# Mutating a minibinder against a KfrA domain protein

Our target was the KfrA N-terminal DNA-binding domain-containing protein from Endozoicomonas.

Target sequence: MESDNLEKLQHRVTEAEAFEASILRNLEETQHRVGECSERLTRLNSQMALLESSHEADEELAKKMDALKTELDDAEAVYREQTAQESRLQKMELDAINHLKVARNELKIAQLKSGS

Starting binder: SLAAELYAQGKLSKEDAAAVIRVLGMYAAALADPKPLKPEDQAEIEELLRQVASLQQQIADPDIDETDLGRLQRQLKFPTNATKHAIFVAVRNR

The predicted pose of the binder on its target:
Amino acid sequence: MESDNLEKLQHRVTEAEAFEASILRNLEETQHRVGECSERLTRLNSQMALLESSHEADEELAKKMDALKTELDDAEAVYREQTAQESRLQKMELDAINHLKVARNELKIAQLKSGS
Amino acid sequence: SLAAELYAQGKLSKEDAAAVIRVLGMYAAALADPKPLKPEDQAEIEELLRQVASLQQQIADPDIDETDLGRLQRQLKFPTNATKHAIFVAVRNR
């Protein structure tokens, strides 16, 4: 009876640890992609600043700036998508950490009751 | 800077500390330009920098455990990157 309860509590801890590890892997992958998106935005913004500094009002410059603006808009949309996913995963990470702390505490209490 | 101190204490990676220092430098450079930022854009940057500062202070807590330290380090990345983007937008908009 009591050894079965300790076994169930240990299993809950093991499941909570696996879930937290899965969330951390997903968060690290997403943060890597956010970093890539951030570097792309940096590059595109630097290119836009260079073209804007020319101040020449010719049609070829206007076409290059329009194309760059489109590319920048697309990059900003991807960045927003990835940071939204990052935010969701960070909320899940906090919940997973708290659930694991509760599960570990419940196991510790049950172990003290059975082995003290 | 606080980021450099946290790196020296082993509480931030070199990359994370450098990113914080970079965005603070970018904001300082943007403010040094005689053309001012639009108030709403500047307010957004400053809100994000408040978040960065708050997270750095929490990381600096000498009693922080490893689980909370790791989580806060991961959490710091978002407002740091968001500050960089907000500065680019603000400079472009002014």

The structures and outcomes here were all computed rather than measured, and real binding may differ.

## 1. Arg22Tyr, Thr67Met, Arg92Asn

The binder mutations Arg22Tyr, Thr67Met and Arg92Asn had essentially no effect on predicted binding. Met67 reached beyond target Ile97 to Leu100, but Asn92 gave up a hydrogen bond to target Asn45, and binder Lys84 lost its hydrogen bonds too. Tyr22 made no lasting contact. Perhaps gains and losses cancelled; the starting binder remained our parent sequence.

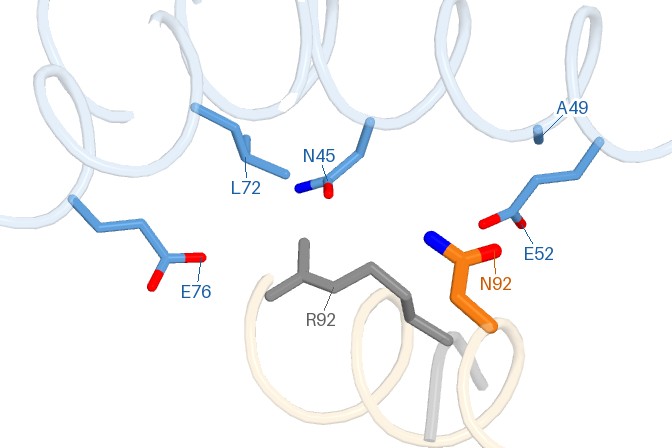
Arg92Asn near target Asn45, Ala49 and Glu52, with the old side chain gray, the new orange and target residues blue. In every panel, a dashed line is a polar contact in that particular model; some don't hold up in repeat predictions, and the text doesn't count them.

## 2. His85Tyr, Phe88Trp

Once His85Tyr and Phe88Trp were in, predicted affinity was lower. The larger rings added packing, Tyr85 against target Glu76 and Trp88 against target Leu41, yet binder Lys84 lost its hydrogen bond to target Thr42. The combined bulk may have disturbed that neighbor, and the pair was dropped.

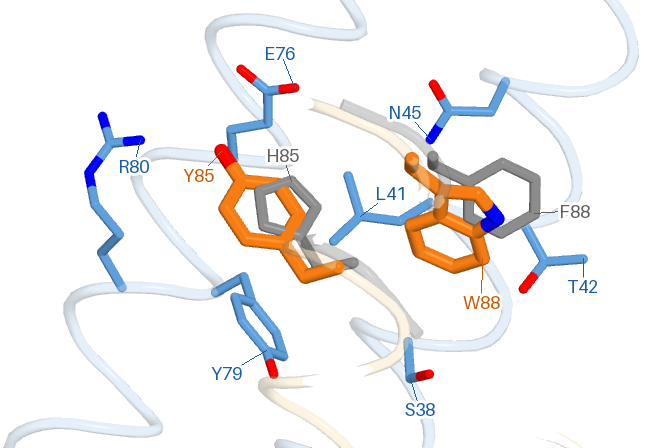
His85Tyr and Phe88Trp near target Leu41, Thr42, Glu76 and Tyr79.

## 3. Leu24Asp, Gln75Leu, Phe88Leu

Leu24Asp, Gln75Leu and Phe88Leu left the modelled grip far looser than the parent sequence's. The binder could no longer be placed reliably. Only Phe88 had made substantial contact, with target Thr42 and Asn45, though a new charge at binder position 24 might also have unsettled the fold.

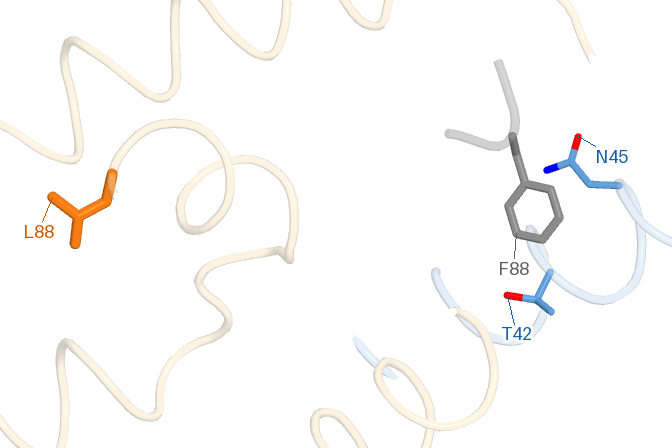
Phe88Leu overlaid on the parent pose, beside target Thr42 and Asn45.

## 4. Lys77Ser, Asn81Trp, Ala82Leu

Lys77Ser, Asn81Trp and Ala82Leu greatly weakened predicted binding. The binder sat differently, losing the backbone hydrogen bond from position 82 to target Tyr79. Ser77 still grazed target Gln31, while Trp81 found no stable partner. Possibly the larger side chains did not fit the original arrangement.

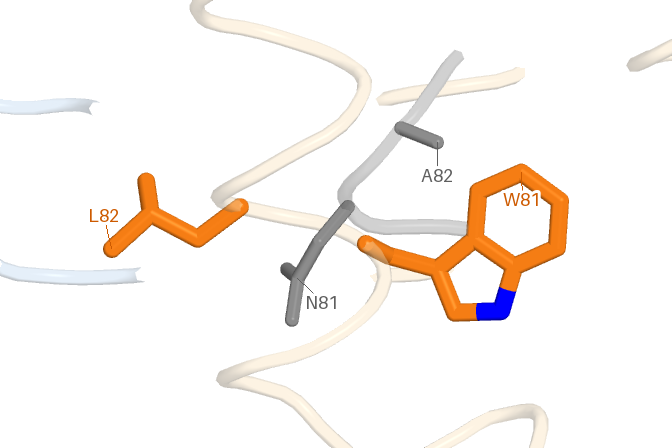
Ala82Leu and Asn81Trp, with the old binder overlaid on the new pose.

## 5. Asp68Ser, Lys84Pro

With Asp68Ser and Lys84Pro in place, expected affinity was far lower, and no dependable complex emerged. Asp68 had formed a salt bridge with target Lys101, and Lys84 had hydrogen-bonded to target Ser38 and Thr42. Remember, too, that proline lacks a backbone amide hydrogen, so it may have distorted the binder's contact helix.

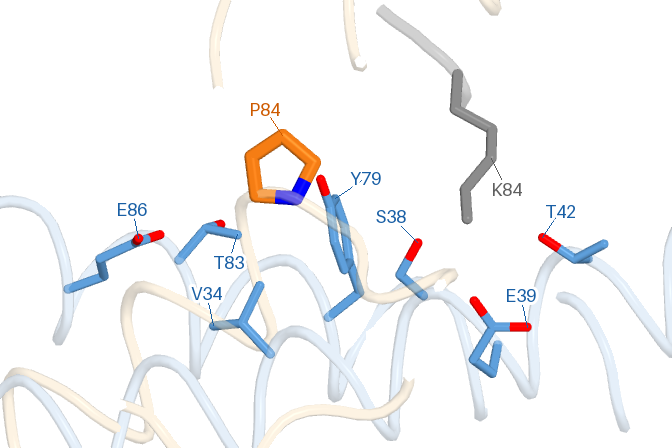
Lys84Pro overlaid on the parent pose, near target Ser38 and Thr42.

## 6. Gln75His, His85Gln

Gln75His and His85Gln made the computed hold much looser, leaving the binder's position uncertain. Gln75 had only brushed target Gln90, whereas His85 had rested against target Leu41 and Tyr79. We might suspect the loss of that ring, but we cannot separate the mutations.

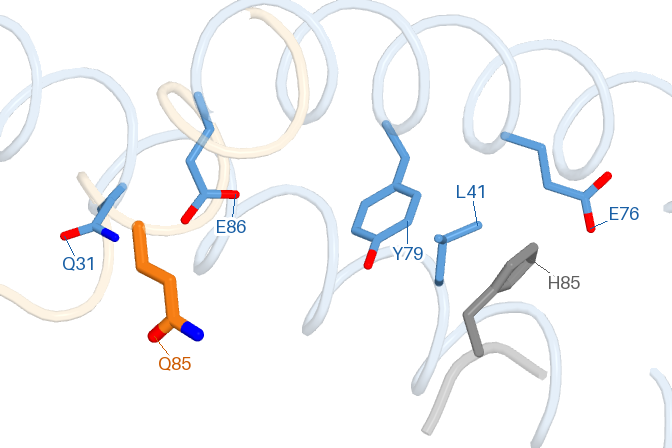
His85Gln superimposed on the parent pose, beside target Leu41 and Tyr79.

## 7. Asp68Asn, Arg74His

Asp68Asn and Arg74His sharply weakened modelled binding, with no convincing docking. Consider what Arg74 had done on the target: it lay against Leu24 and Leu27, made backbone hydrogen bonds with Gln31 and Gln90, and paired with Glu93. Histidine probably lacked the reach and charge for this. Asn68 also removed the charge facing target Lys101.

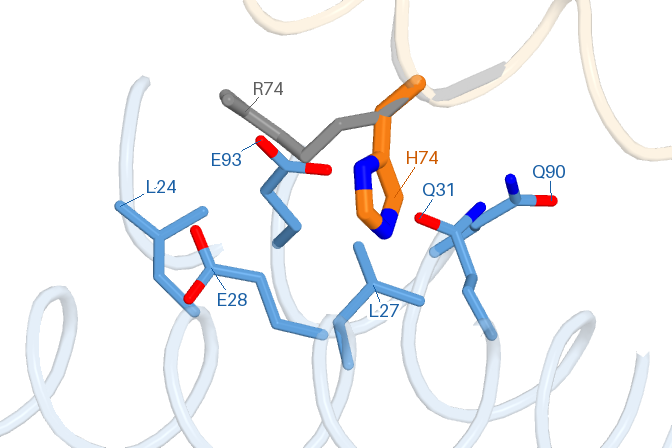
Arg74His overlaid on the parent pose, near target Leu24, Leu27 and Glu93.

## 8. Arg74Leu, Lys84Tyr

Once the binder carried Arg74Leu and Lys84Tyr, predicted affinity fell steeply, and its placement became unreliable. Leucine could not replace the salt bridge to target Glu93, and a rigid tyrosine may have suited target Ser38 and Thr42 less well than flexible lysine.

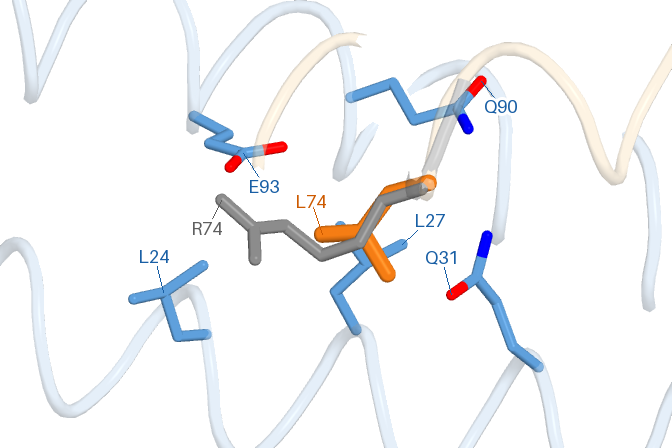
Arg74Leu superimposed on the parent pose, near target Leu27, Gln90 and Glu93.

## 9. Lys77Asn, His85Arg

Lys77Asn and His85Arg left the expected grip far looser. Position 77 stayed marginal. Arg85 kept target Tyr79 but lost Leu41, and binder Lys84 lost its hydrogen bonds to target Ser38 and Thr42. A long, charged side chain may have disrupted this patch.

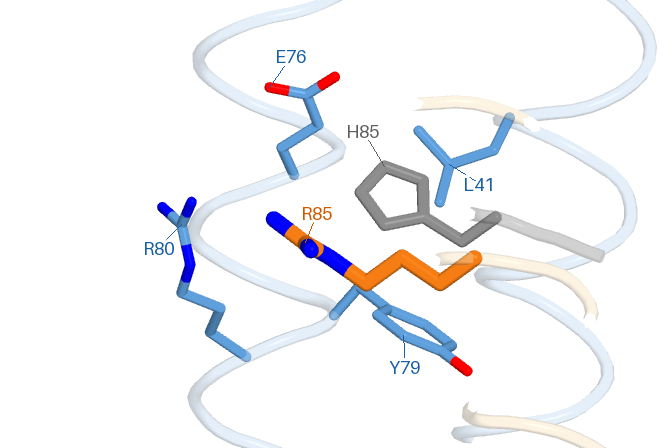
His85Arg beside target Leu41, Glu76 and Tyr79.

## 10. Arg22Tyr, Arg71Gln, Lys77Met

Arg22Tyr, Arg71Gln and Lys77Met made little difference to predicted binding. Gln71 retained target Ile97 while losing Glu93 and Leu94, and neither Tyr22 nor Met77 held a contact. This suggested that none of the original side chains was essential, though the parent sequence stayed unchanged.

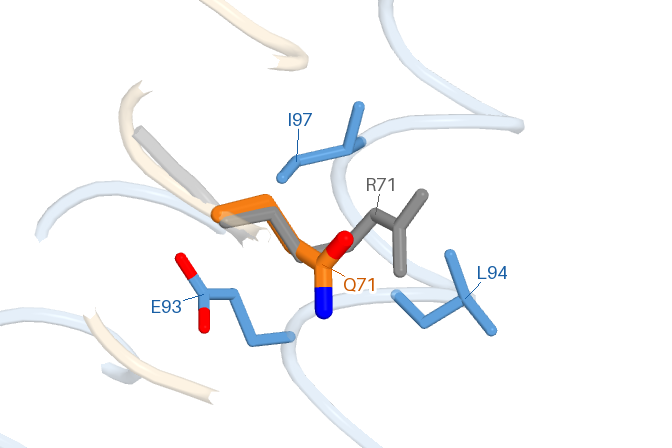
Arg71Gln beside target Glu93, Leu94 and Ile97.

## 11. Phe78Leu, Lys84Arg, Arg92Phe

With Phe78Leu, Lys84Arg and Arg92Phe, computed affinity was much lower, and no trustworthy arrangement appeared. Phe78 had leaned on target Thr83, and Arg92 had hydrogen-bonded to target Asn45, which a phenyl ring cannot do. Preserving the positive charge at binder position 84 was not enough in this combination.

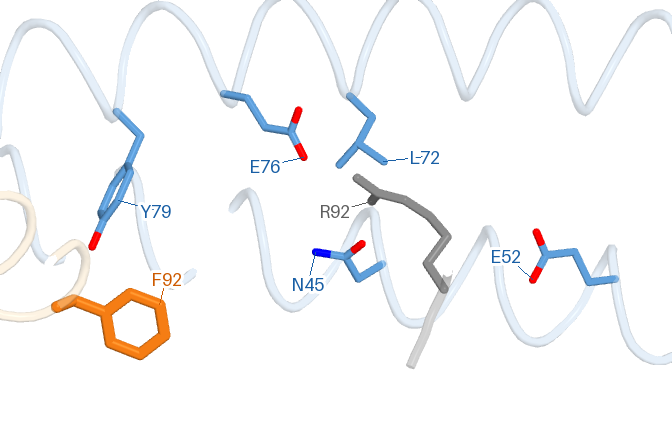
Arg92Phe overlaid on the parent pose, near target Asn45, Leu72 and Glu76.

## 12. Asp65Phe, His85Phe

Asp65Phe and His85Phe greatly loosened the predicted hold, leaving the complex poorly defined. Asp65, in a binder loop, had only grazed target Lys101, and Phe85 still offered a ring for target Leu41 and Tyr79. The contacts did not explain so large a loss.

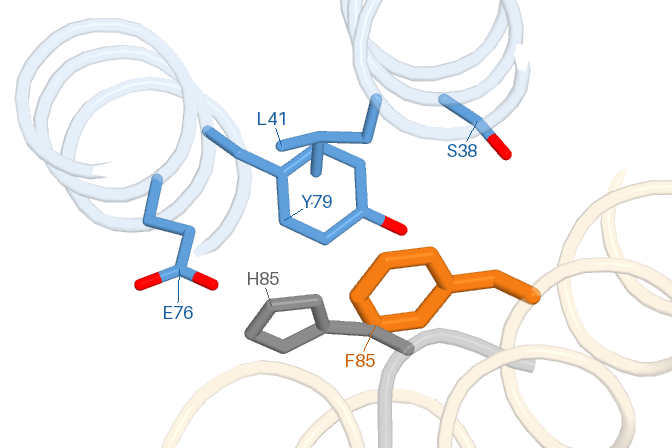
His85Phe near target Leu41, Glu76 and Tyr79.

## 13. Asp68Trp, Phe78Ser, Lys84Leu

Asp68Trp, Phe78Ser and Lys84Leu severely weakened expected binding, and the binder found no clear seat. This variant removed the charge facing target Lys101, the ring on target Thr83 and the amine serving target Ser38 and Thr42. Any of these could have mattered.

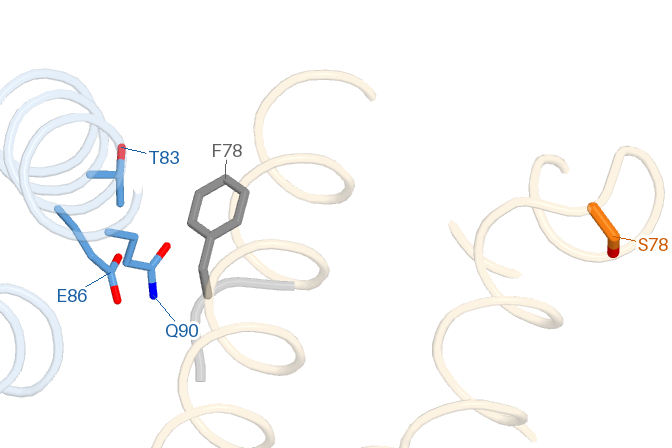
Phe78Ser superimposed on the parent pose, beside target Thr83 and Glu86.

## 14. Arg74Tyr, Asn81Thr, Arg92Thr

Once Arg74Tyr, Asn81Thr and Arg92Thr were introduced, modelled affinity was far lower and the docking doubtful. Tyr74 offered target Glu93 no countercharge, and Thr92 was probably too short for target Asn45. Asn81 had made only glancing contacts, but branched threonines may also have destabilized the helix.

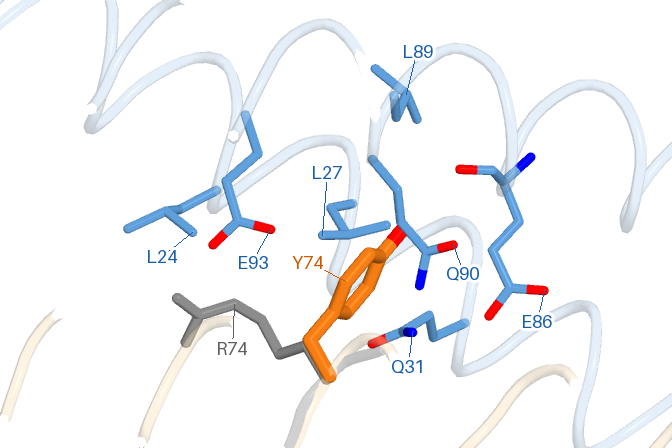
Arg74Tyr overlaid on the parent pose, near target Leu27, Gln31 and Glu93.

## 15. Phe78Lys, Phe88Gln, Val91Arg

Phe78Lys, Phe88Gln and Val91Arg left the predicted hold tighter. Lys78 kept target Thr83 and added packing against the oppositely charged Glu86. Gln88 hydrogen-bonded to target Thr42 and Asn45, where phenylalanine had merely rested, and Arg91 made no persistent contact. Polar side chains plausibly suited these polar patches better, and this variant became the parent sequence.

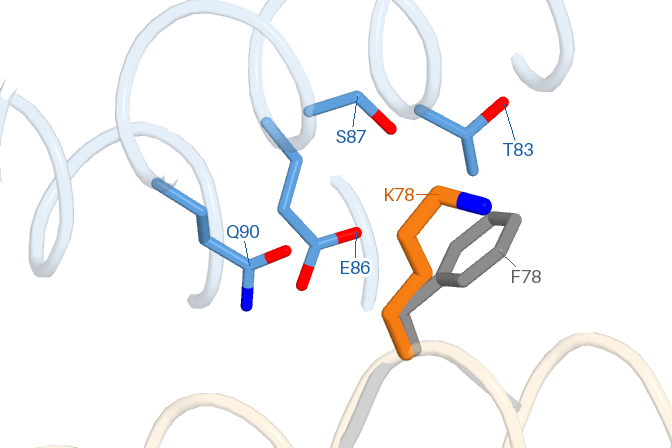
Phe78Lys beside target Thr83 and Glu86.

## 16. Ala82Glu, His85Tyr

Ala82Glu and His85Tyr improved predicted binding, and both were carried forward. Position 82 lost its backbone hydrogen bond to target Tyr79, but Tyr85 kept target Leu41 and Tyr79 while adding packing and a hydrogen bond to Glu76. You will recall Tyr85 from variant 2, where it lacked that bond. Its value may therefore depend on its neighbors.

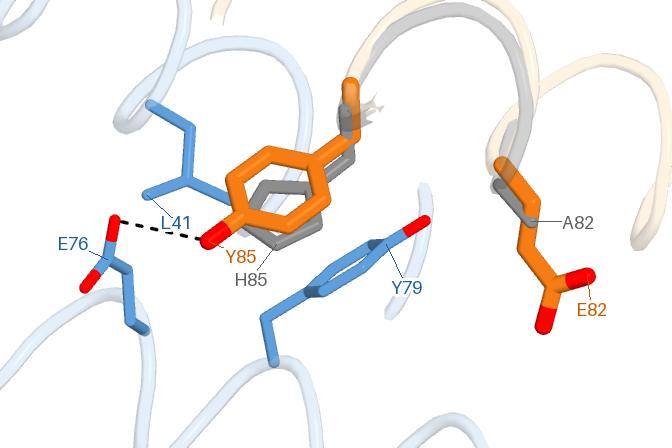
His85Tyr and Ala82Glu near target Leu41, Glu76 and Tyr79.

## 17. Lys38Glu, Asn81Arg

With Lys38Glu and Asn81Arg added, expected affinity was about unchanged, and neither was kept. Binder Glu38 had no regular partner. Asn81 had made a backbone hydrogen bond with target Tyr79; Arg81 also bonded there, packed against target Val34, Ser38 and Tyr79, and formed a salt bridge with Glu86. Binder Lys77 lost its packing on target Gln31, but the contacts did not readily explain the tie.

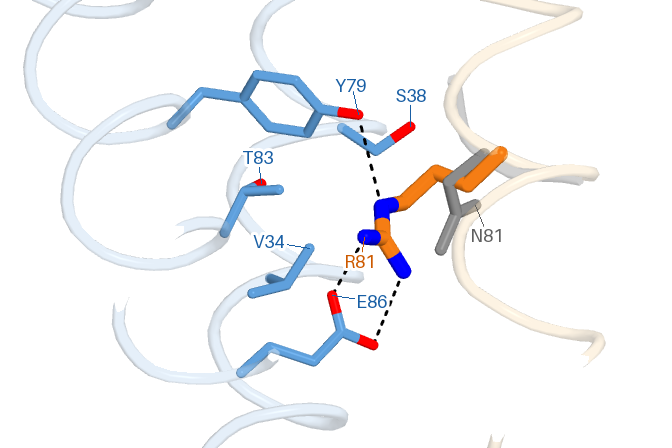
Asn81Arg among target Val34, Ser38, Tyr79 and Glu86.

## What the predictions favor

Our best design was variant 16, predicted to bind far better than the start, with a confidently modelled interface. It carried Phe78Lys, Ala82Glu, His85Tyr, Phe88Gln and Val91Arg.

Final binder: SLAAELYAQGKLSKEDAAAVIRVLGMYAAALADPKPLKPEDQAEIEELLRQVASLQQQIADPDIDETDLGRLQRQLKKPTNETKYAIQVARRNR

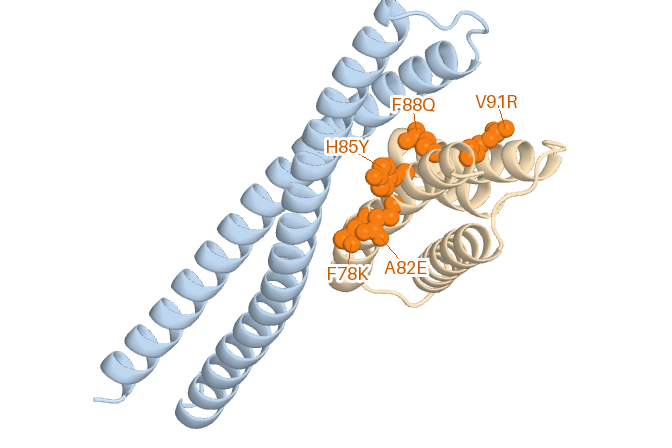
The final complex, with the target pale blue, the binder pale orange and mutated side chains as orange spheres.

So what should you take away? The predictions favor an interface carried by the binder's fourth helix, with Arg74 spanning target Leu24, Leu27 and Glu93, and Lys84 donating hydrogen bonds to target Ser38 and Thr42. Every variant replacing either fared far worse, although always alongside other mutations.

They also favor polar side chains that fit their surroundings: Lys78 by target Glu86, Gln88 by target Thr42 and Asn45, and, in that company, Tyr85 against target Leu41, Tyr79 and Glu76. Binder Arg92 finally paired with that same glutamate, while binder positions 67, 71 and 77 looked more tolerant.

They argue against combinations that put proline in this helix, crowd positions 81 and 82 with large hydrophobic groups, or enlarge the rings at 85 and 88 together.